# Reshaping a minibinder, side chain by side chain

The target was a phosphoribosyltransferase domain-containing protein from Gammaproteobacteria.

Target sequence: MAKDYSSDKIYKLCDYPPYRRFGEDNPDRNKDTYRIMDLKNPSSNNHQSAIKHFGTNFSAGLKKLVVNIKTDKIQVAIVPSSKKGKRSSGLEAILKMVEEVAIIYDPLFLVRDEDVPASHEGGNRSIEKHINSISVKKIPDPNIPMLILDDVTTTGNSLEACEKILKKKGVTLIYKVAIGKTV

Starting minibinder: PPNVNLAEQPEEAVDRFYDLRAERSSLARRIRKTGDGAEKADLRRQFNAVAGEIYRDFGLKNLSPVLERALSQ

The predicted pose of the binder on its target:
């Protein structure tokens, strides 16, 4: 377990073997594959169980982070869906579970203005598409550390784009977390 | 058998459910990839046994294949 946190690193709660890989069923599917699928689908019979599992782990990690960086509050921005207007109710529910850390969350910190392709695309073209399609509708306090939260990251491009956007708005200390990192 | 709300279960029961779900998925893939004969029949027996464990211990709603298909994109 790392004792020092870096703004250059993308942190994860678990690995995510995707359900399909290269157009085929992924033989490496595991329990976290299904937990993440349940987290991402509000209609899942097990949506609440996935929220509880990842929310418990997120809360523990967040407490360690805020102790390490010596703050009693943190701003959180959620990476917007690739679809305009779609909210991540699972991630929002996870944030609501956190009790021992004051979270400043506003869905207007990062807003998807224009649909983008799902995040299989790599490289600087993908980062630019995210930057050009995401806006800040509520400017965060530049003096409060920020955590950017995503459900699944493959390349980190969405998280990096959101970081660049928020830095341009004056936020200086940013940490990046995904629930799952594609493996 | 009653439908279990996993959010109300201890973590070890939830872990067991997801292990069974992953095992059933692995067996389904192996059935599709395996050639004809006794191996396929044995894999089907294992698949049905795992599906039966899920049904008995967690209920029919936790066995539904429709949710897996909806999330497979």
């Amino acid at each position: 377990m790392a004792k020092d946190y870096s703004s250059d690193k993308i942190y994860k709660l678990c690995d995510y073997p995707p359900y399909r890989r290269f157009g085929e069923d992924n033989p490496d599917r595991n329990k976290d594959t299904y937990r993440i699928m349940d987290l991402k689908n509000p209609s899942s019979n097990n949506h609440q169980s996935a929220i509880k599992h990842f929310g418990t782990n997120f809360s523990a990690g967040l407490k360690k982070l805020v102790v390490n960086i010596k703050t009693d509050k943190i701003q959180v921005a959620i990476v917007p869906s690739s679809k305009k207007g779609k909210r991540s109710s699972g991630l929002e529910a996870i944030l609501k579970m956190v009790e021992e850390v004051a979270i400043i969350y506003d869905p207007l910190f990062l807003v998807r203005d224009e649909d983008v392709p799902a995040s299989h695309e790599g490289g600087n073209r993908s980062i630019e598409k995210h930057i050009n399609s995401i806006s800040v509708k509520k400017i965060p306090d530049p003096n409060i550390p920020m955590l950017i939260l995503d459900d699944v990251t493959t390349t980190g491009n969405s998280l990096e784009a959101c970081e660049k956007i928020l830095k341009k708005k004056g936020v200086t200390l940013i940490y990046k977390v995904a629930i799952g990192k594609t493996v | 058998p009653p439908n279990v709300n996993l959010a109300e279960q201890p973590e070890e029961a939830v872990d067991r459910f997801y292990d069974l779900r992953a095992e059933r998925s692995s067996l389904a893939r192996r059935i599709r990839k395996t050639g004809d004969g006794a191996e396929k029949a044995d894999l089907r027996r294992q698949f049905n046994a795992v599906a039966g464990e899920i049904y008995r211990d967690f209920g029919l709603k936790n066995l539904s294949p429709v949710l897996e298909r909806a999330l497979s994109q």

Every structure and outcome described here is a prediction from a structural model, plausible but not verified by experiment.

## The middle of helix 1

The first mutant, S25D, scored below the starting design. Ser25, on the binder's first helix, had hydrogen-bonded to the target's Arg29 and Tyr34 while resting against the tyrosine. Aspartate kept the tyrosine contacts but lost the bond to Arg29. An acid might seem a natural partner for arginine, yet no salt bridge formed, which suggests that geometry mattered more here than charge.

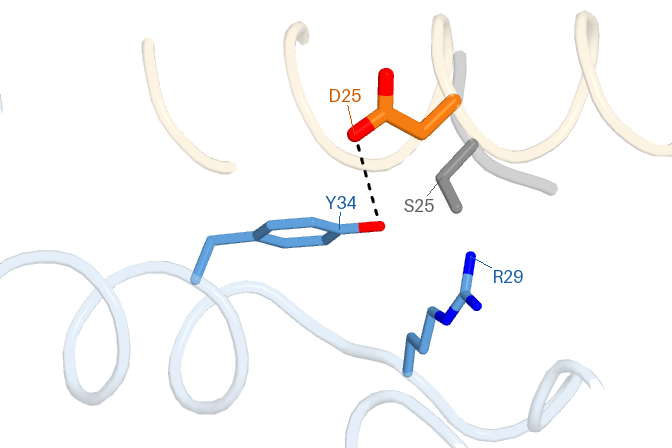
S25D beside target Arg29 and Tyr34, with the old side chain in gray, the new one in orange and target residues in blue. Dashes in these pictures mark polar contacts in a single prediction; the text follows the consensus of the predictions, so the two can differ.

With A22V, one turn earlier on the same helix, predicted affinity increased. Alanine had packed against the target's Asn30 and Tyr34, and valine reached Lys31 as well. Elsewhere, binder Asp19 gained packing against that lysine, and binder Phe17 settled against target Asn46. Valine's extra methyl groups probably filled spare room at the interface. This mutant became the running best.

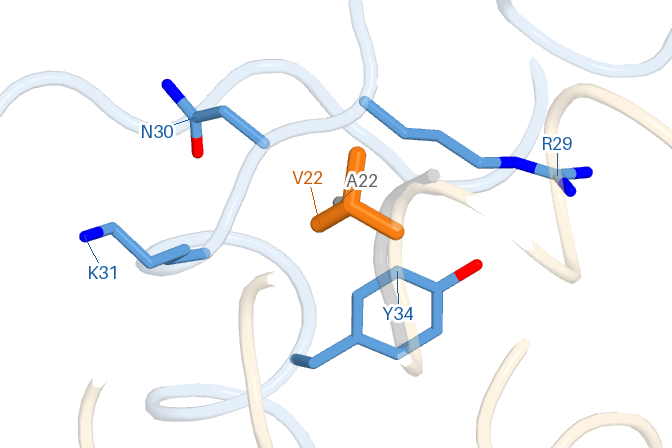
A22V among target Arg29, Asn30, Lys31 and Tyr34.

## Around the target's Asn45 and Asn46

L6F+K61R came out far behind in the prediction. In the binder's opening loop, phenylalanine lay against target Asn46 as leucine had. On helix 3, arginine packed against target Asn45, which lysine had only grazed, and binder Val4 gained a backbone hydrogen bond to the same asparagine. However, binder Ala7 lost its backbone hydrogen bond to target Lys52, and binder Ser25 no longer packed against target Tyr34. The larger side chains may have nudged the binder out of position, though neither swap can be blamed alone.

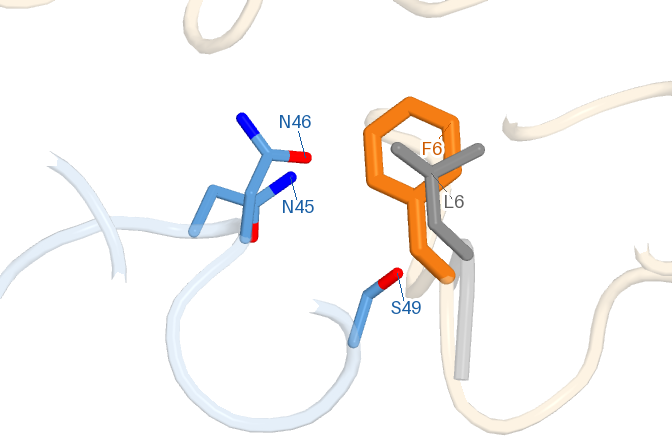
L6F near target Asn45, Asn46 and Ser49.

K61S+N62I scored about level with the running best and was not kept. On helix 3, Ser61 replaced lysine's glancing contact with a backbone hydrogen bond to target Asn45. Next door, Asn62 had hydrogen-bonded to target Asn45 and Asn46, whereas isoleucine, with no polar group on its side chain, merely brushed them. The gain and the loss may have offset each other.

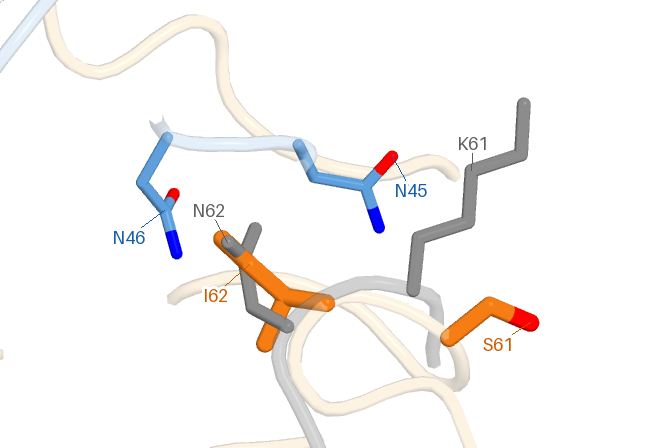
K61S+N62I opposite target Asn45 and Asn46.

## The Tyr34 patch and the binder's helix 3

R21E was computed to be unfavorable. Arg21, on helix 1, had lain against target Tyr34 and formed a salt bridge with target Asp38. Glutamate preserved the packing but lost the bridge. Binder Phe17 also slipped off target Asn46, while binder Ala7 gained contact with target Ser49. Placing a negative charge near Asp38 was a plausible source of the penalty.

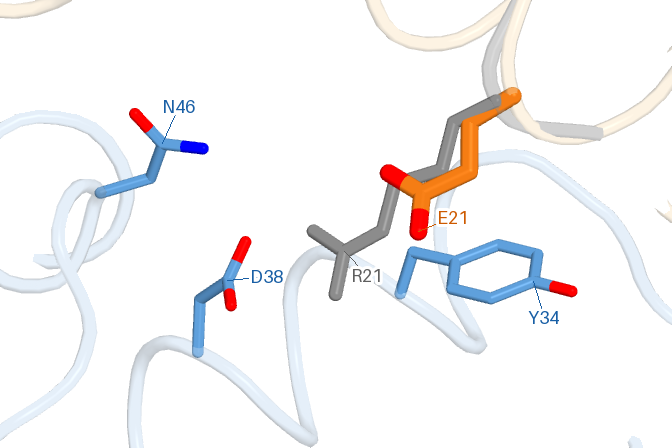
R21E with target Tyr34, Asp38 and Asn46.

E68K+L71Y left predicted affinity essentially unchanged. Both positions sat on helix 3 and made no lasting contact with the target before or after the swaps. That probably explains why a charge reversal and a new aromatic ring made so little difference together. The running best still carried only A22V.

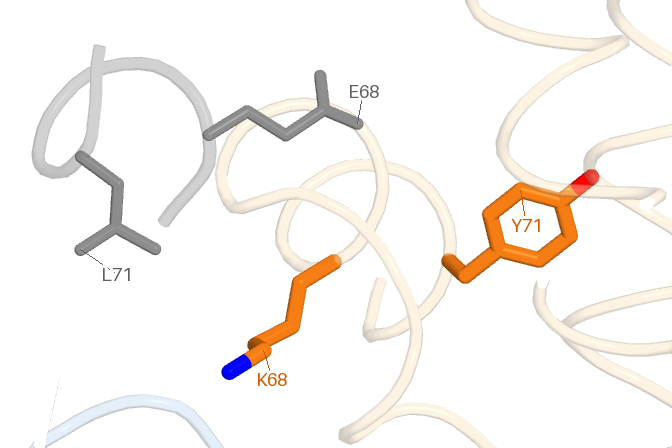
E68K+L71Y, with the old binder laid onto the new pose and no target residue close enough to draw.

The calculation strongly disfavored S25I. Isoleucine still leaned on target Tyr34, but without serine's hydroxyl it hydrogen-bonded to neither that residue nor target Arg29. Aspartate, which had kept the tyrosine bond, had suffered less. Both replacements lost the link to Arg29, suggesting that this spot suited a small polar side chain able to meet the arginine. Isoleucine's branched bulk may have added to the cost.

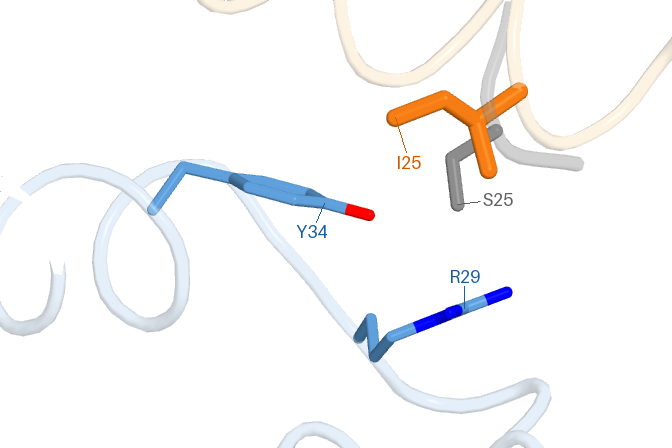
S25I next to target Arg29 and Tyr34.

R21I came out roughly even with the running best and was set aside. Its contacts changed just as they had with glutamate: packing against target Tyr34 survived, the salt bridge to target Asp38 disappeared, binder Phe17 left target Asn46, and binder Ala7 met target Ser49. The contacts alone therefore did not explain why the two mutants fared differently. A reasonable inference is that Arg21's bridge was dispensable when a nonpolar residue took its place, and that glutamate had paid for its negative charge.

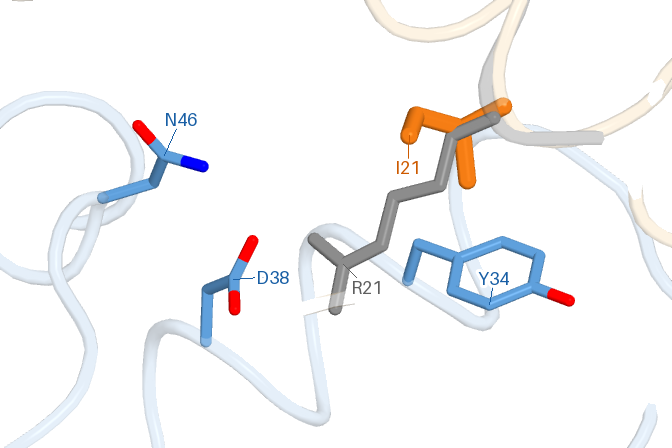
R21I alongside target Tyr34, Asp38 and Asn46.

L71I was computed to be about neutral, so leucine stayed. Neither isomer held a steady contact with the target from this part of helix 3. Together with the earlier mutant that put tyrosine here, this suggested that position 71 had little influence on the interface.

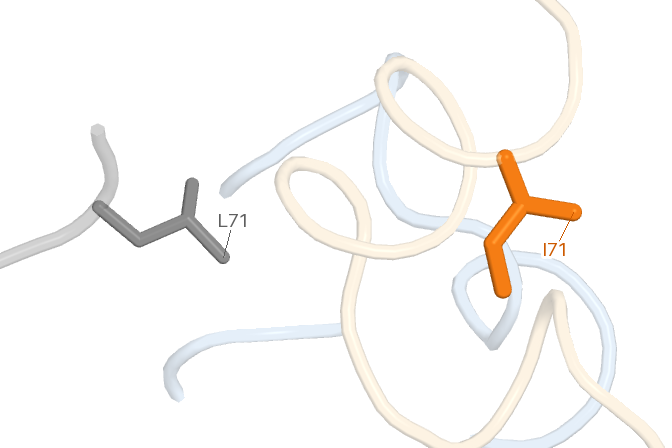
L71I, with the old binder superimposed on the new pose and no target residue near enough to show.

## Along helix 1 and the opening loop

Predicted affinity decreased sharply with F17L. Phe17, on helix 1, had rested against target Asn46, which the smaller leucine scarcely reached. Binder Ser25 also lost its packing against target Tyr34, although binder Lys61 gained some against target Asn45. Both side chains are hydrophobic, so the size or flat shape of the ring probably mattered, perhaps by helping to seat the helix.

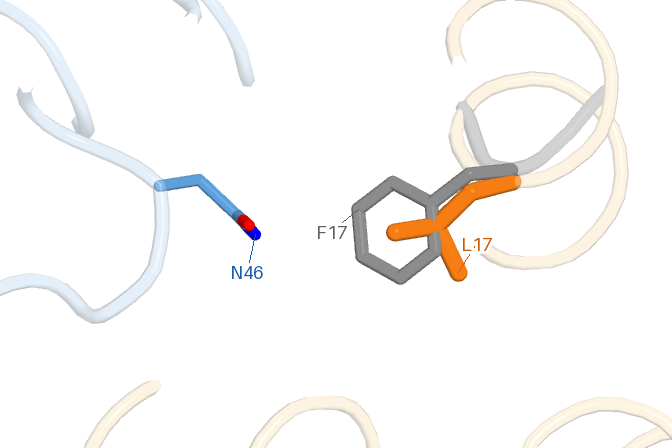
F17L near target Asn46.

R29L+P65S scored above the running best. On helix 1, leucine packed against target Asp25 and Pro27 just as arginine had, so that contact did not require a positive charge. On helix 3, Ser65 lightly touched target Asn45 and Asn46, where proline had made no stable contact. These modest changes did not clearly explain the gain. Leucine may have offered similar packing with a less flexible side chain, or removing proline may have relaxed helix 3, but neither swap was tested alone. Both were carried forward with A22V.

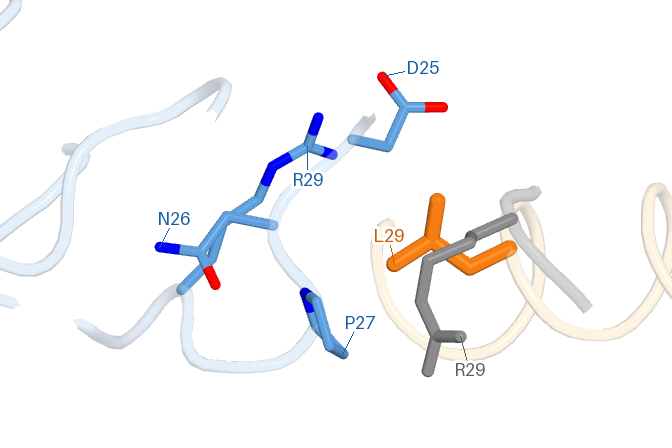
R29L by target Asp25, Asn26, Pro27 and Arg29.

L6E+R32M was computed to be highly unfavorable. In the running best, Leu6 in the opening loop had packed against target Asn46, and Arg32 on helix 1 had formed a salt bridge with target Asp25. The mutant could not be placed reliably on the target, so its contacts were unknown. Glutamate would put a charge into a packing site and methionine cannot form a salt bridge, so either swap, or both, could have been responsible.

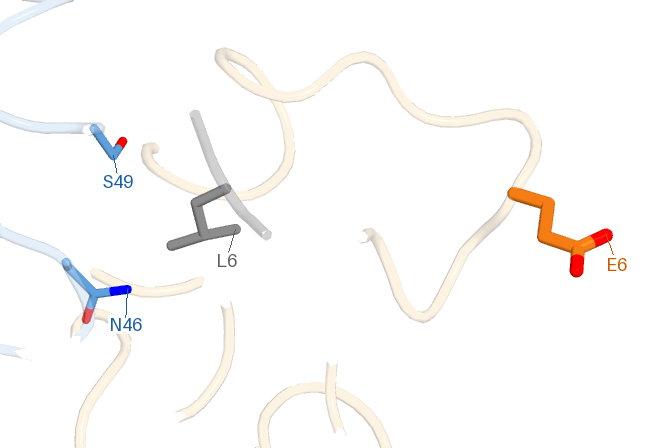
L6E with target Asn46 and Ser49, the mutant laid onto the earlier design's pose.

With E11D, predicted affinity hardly moved, and the swap was not retained. Glu11, early in helix 1, had hydrogen-bonded to target His53. Aspartate, shorter by one methylene group, made no persistent target contact, and a salt bridge between binder Asp15 and target Lys31 also vanished. These polar links apparently contributed little, as can happen when water competes for the same groups.

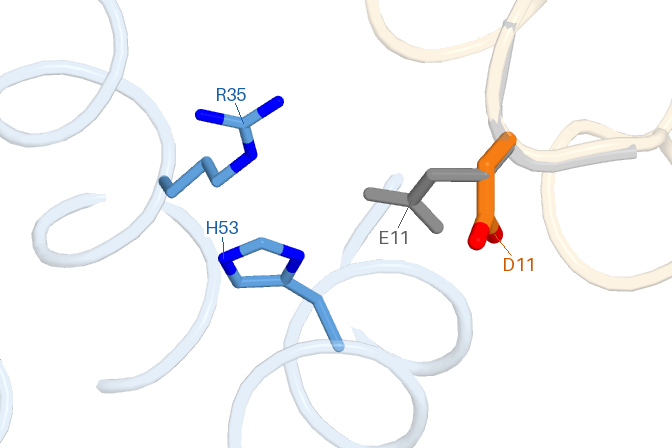
E11D near target Arg35 and His53.

## Facing the target's Asp38

R21P came out ahead in the prediction and joined the running best. Proline gave up arginine's salt bridge to target Asp38, but kept the packing against target Tyr34 and added a backbone hydrogen bond to it. Meanwhile Arg69, on the binder's helix 3, packed against Tyr34 and took over the bridge to Asp38. Binder Ser25 lost its hydrogen bond to Tyr34, and binder Asp15 lost its bridge to target Lys31.

Proline often disrupts a helix because its backbone nitrogen cannot donate a hydrogen bond. Here its compact ring may have made room for Arg69 or adjusted the backbone usefully. Simply removing arginine seems an incomplete explanation, since neither glutamate nor isoleucine had recruited Arg69, although those swaps were made before R29L+P65S was in place.

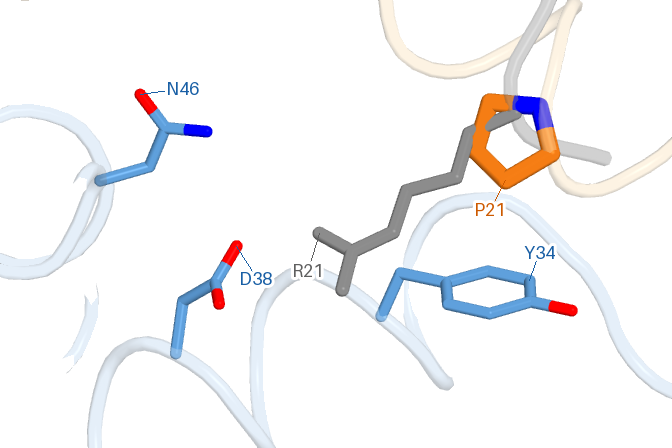
R21P with target Tyr34, Asp38 and Asn46.

F17W scored far below the running best. By this stage binder Phe17 only skimmed target Asn46, yet with tryptophan the model found no trustworthy arrangement for the complex. So faint a contact did not account for so large a drop. Since the smaller leucine had also fared badly, phenylalanine may have fitted a space that tolerated little change in size or shape.

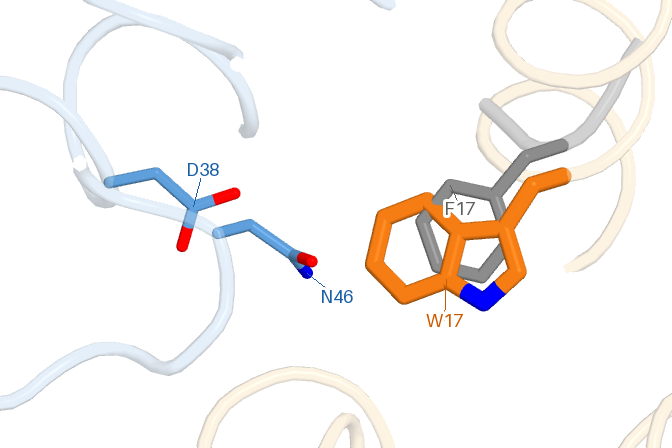
F17W beside target Asp38 and Asn46.

## The whole interface

The best design overall carried R21P+A22V+R29L+P65S. It came out far ahead of the starting design in the prediction, and its interface was modelled with confidence.

Final sequence: PPNVNLAEQPEEAVDRFYDLPVERSSLALRIRKTGDGAEKADLRRQFNAVAGEIYRDFGLKNLSSVLERALSQ

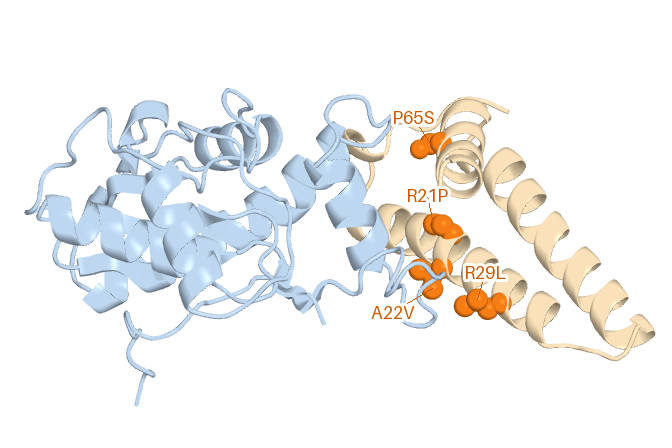
The final complex, with the target in pale blue, the binder in pale orange and the side chains changed by R21P+A22V+R29L+P65S as orange spheres.

The predictions favored a binder that surrounded the target's Tyr34 with close packing, supplied by compact nonpolar Pro21 and Val22, aromatic Tyr18 and the long side chain of Arg69. Complementary polar groups bordered this patch. Binder Tyr18 and Arg69 engaged target Asp38, while binder Asp15, Asp19 and Arg32 paired with target Arg35, Lys31 and Asp25, respectively. Farther out, binder Leu29 lay against target Pro27, binder Leu6 and Asn62 met the target's Asn45–Asn46 loop, and binder Ala7 made a backbone hydrogen bond to target Lys52. Many of these positions were never varied alone, so their individual worth remained uncertain.

The calculation also preferred a small hydroxyl-bearing serine at binder position 25, facing target Arg29, and phenylalanine at position 17. It was largely indifferent to the swaps tried at 11, 68 and 71. The changes it argued against were an acid at 21 near target Asp38, aspartate or isoleucine at 25, a smaller or larger hydrophobic residue at 17, and the pairs L6F+K61R and L6E+R32M.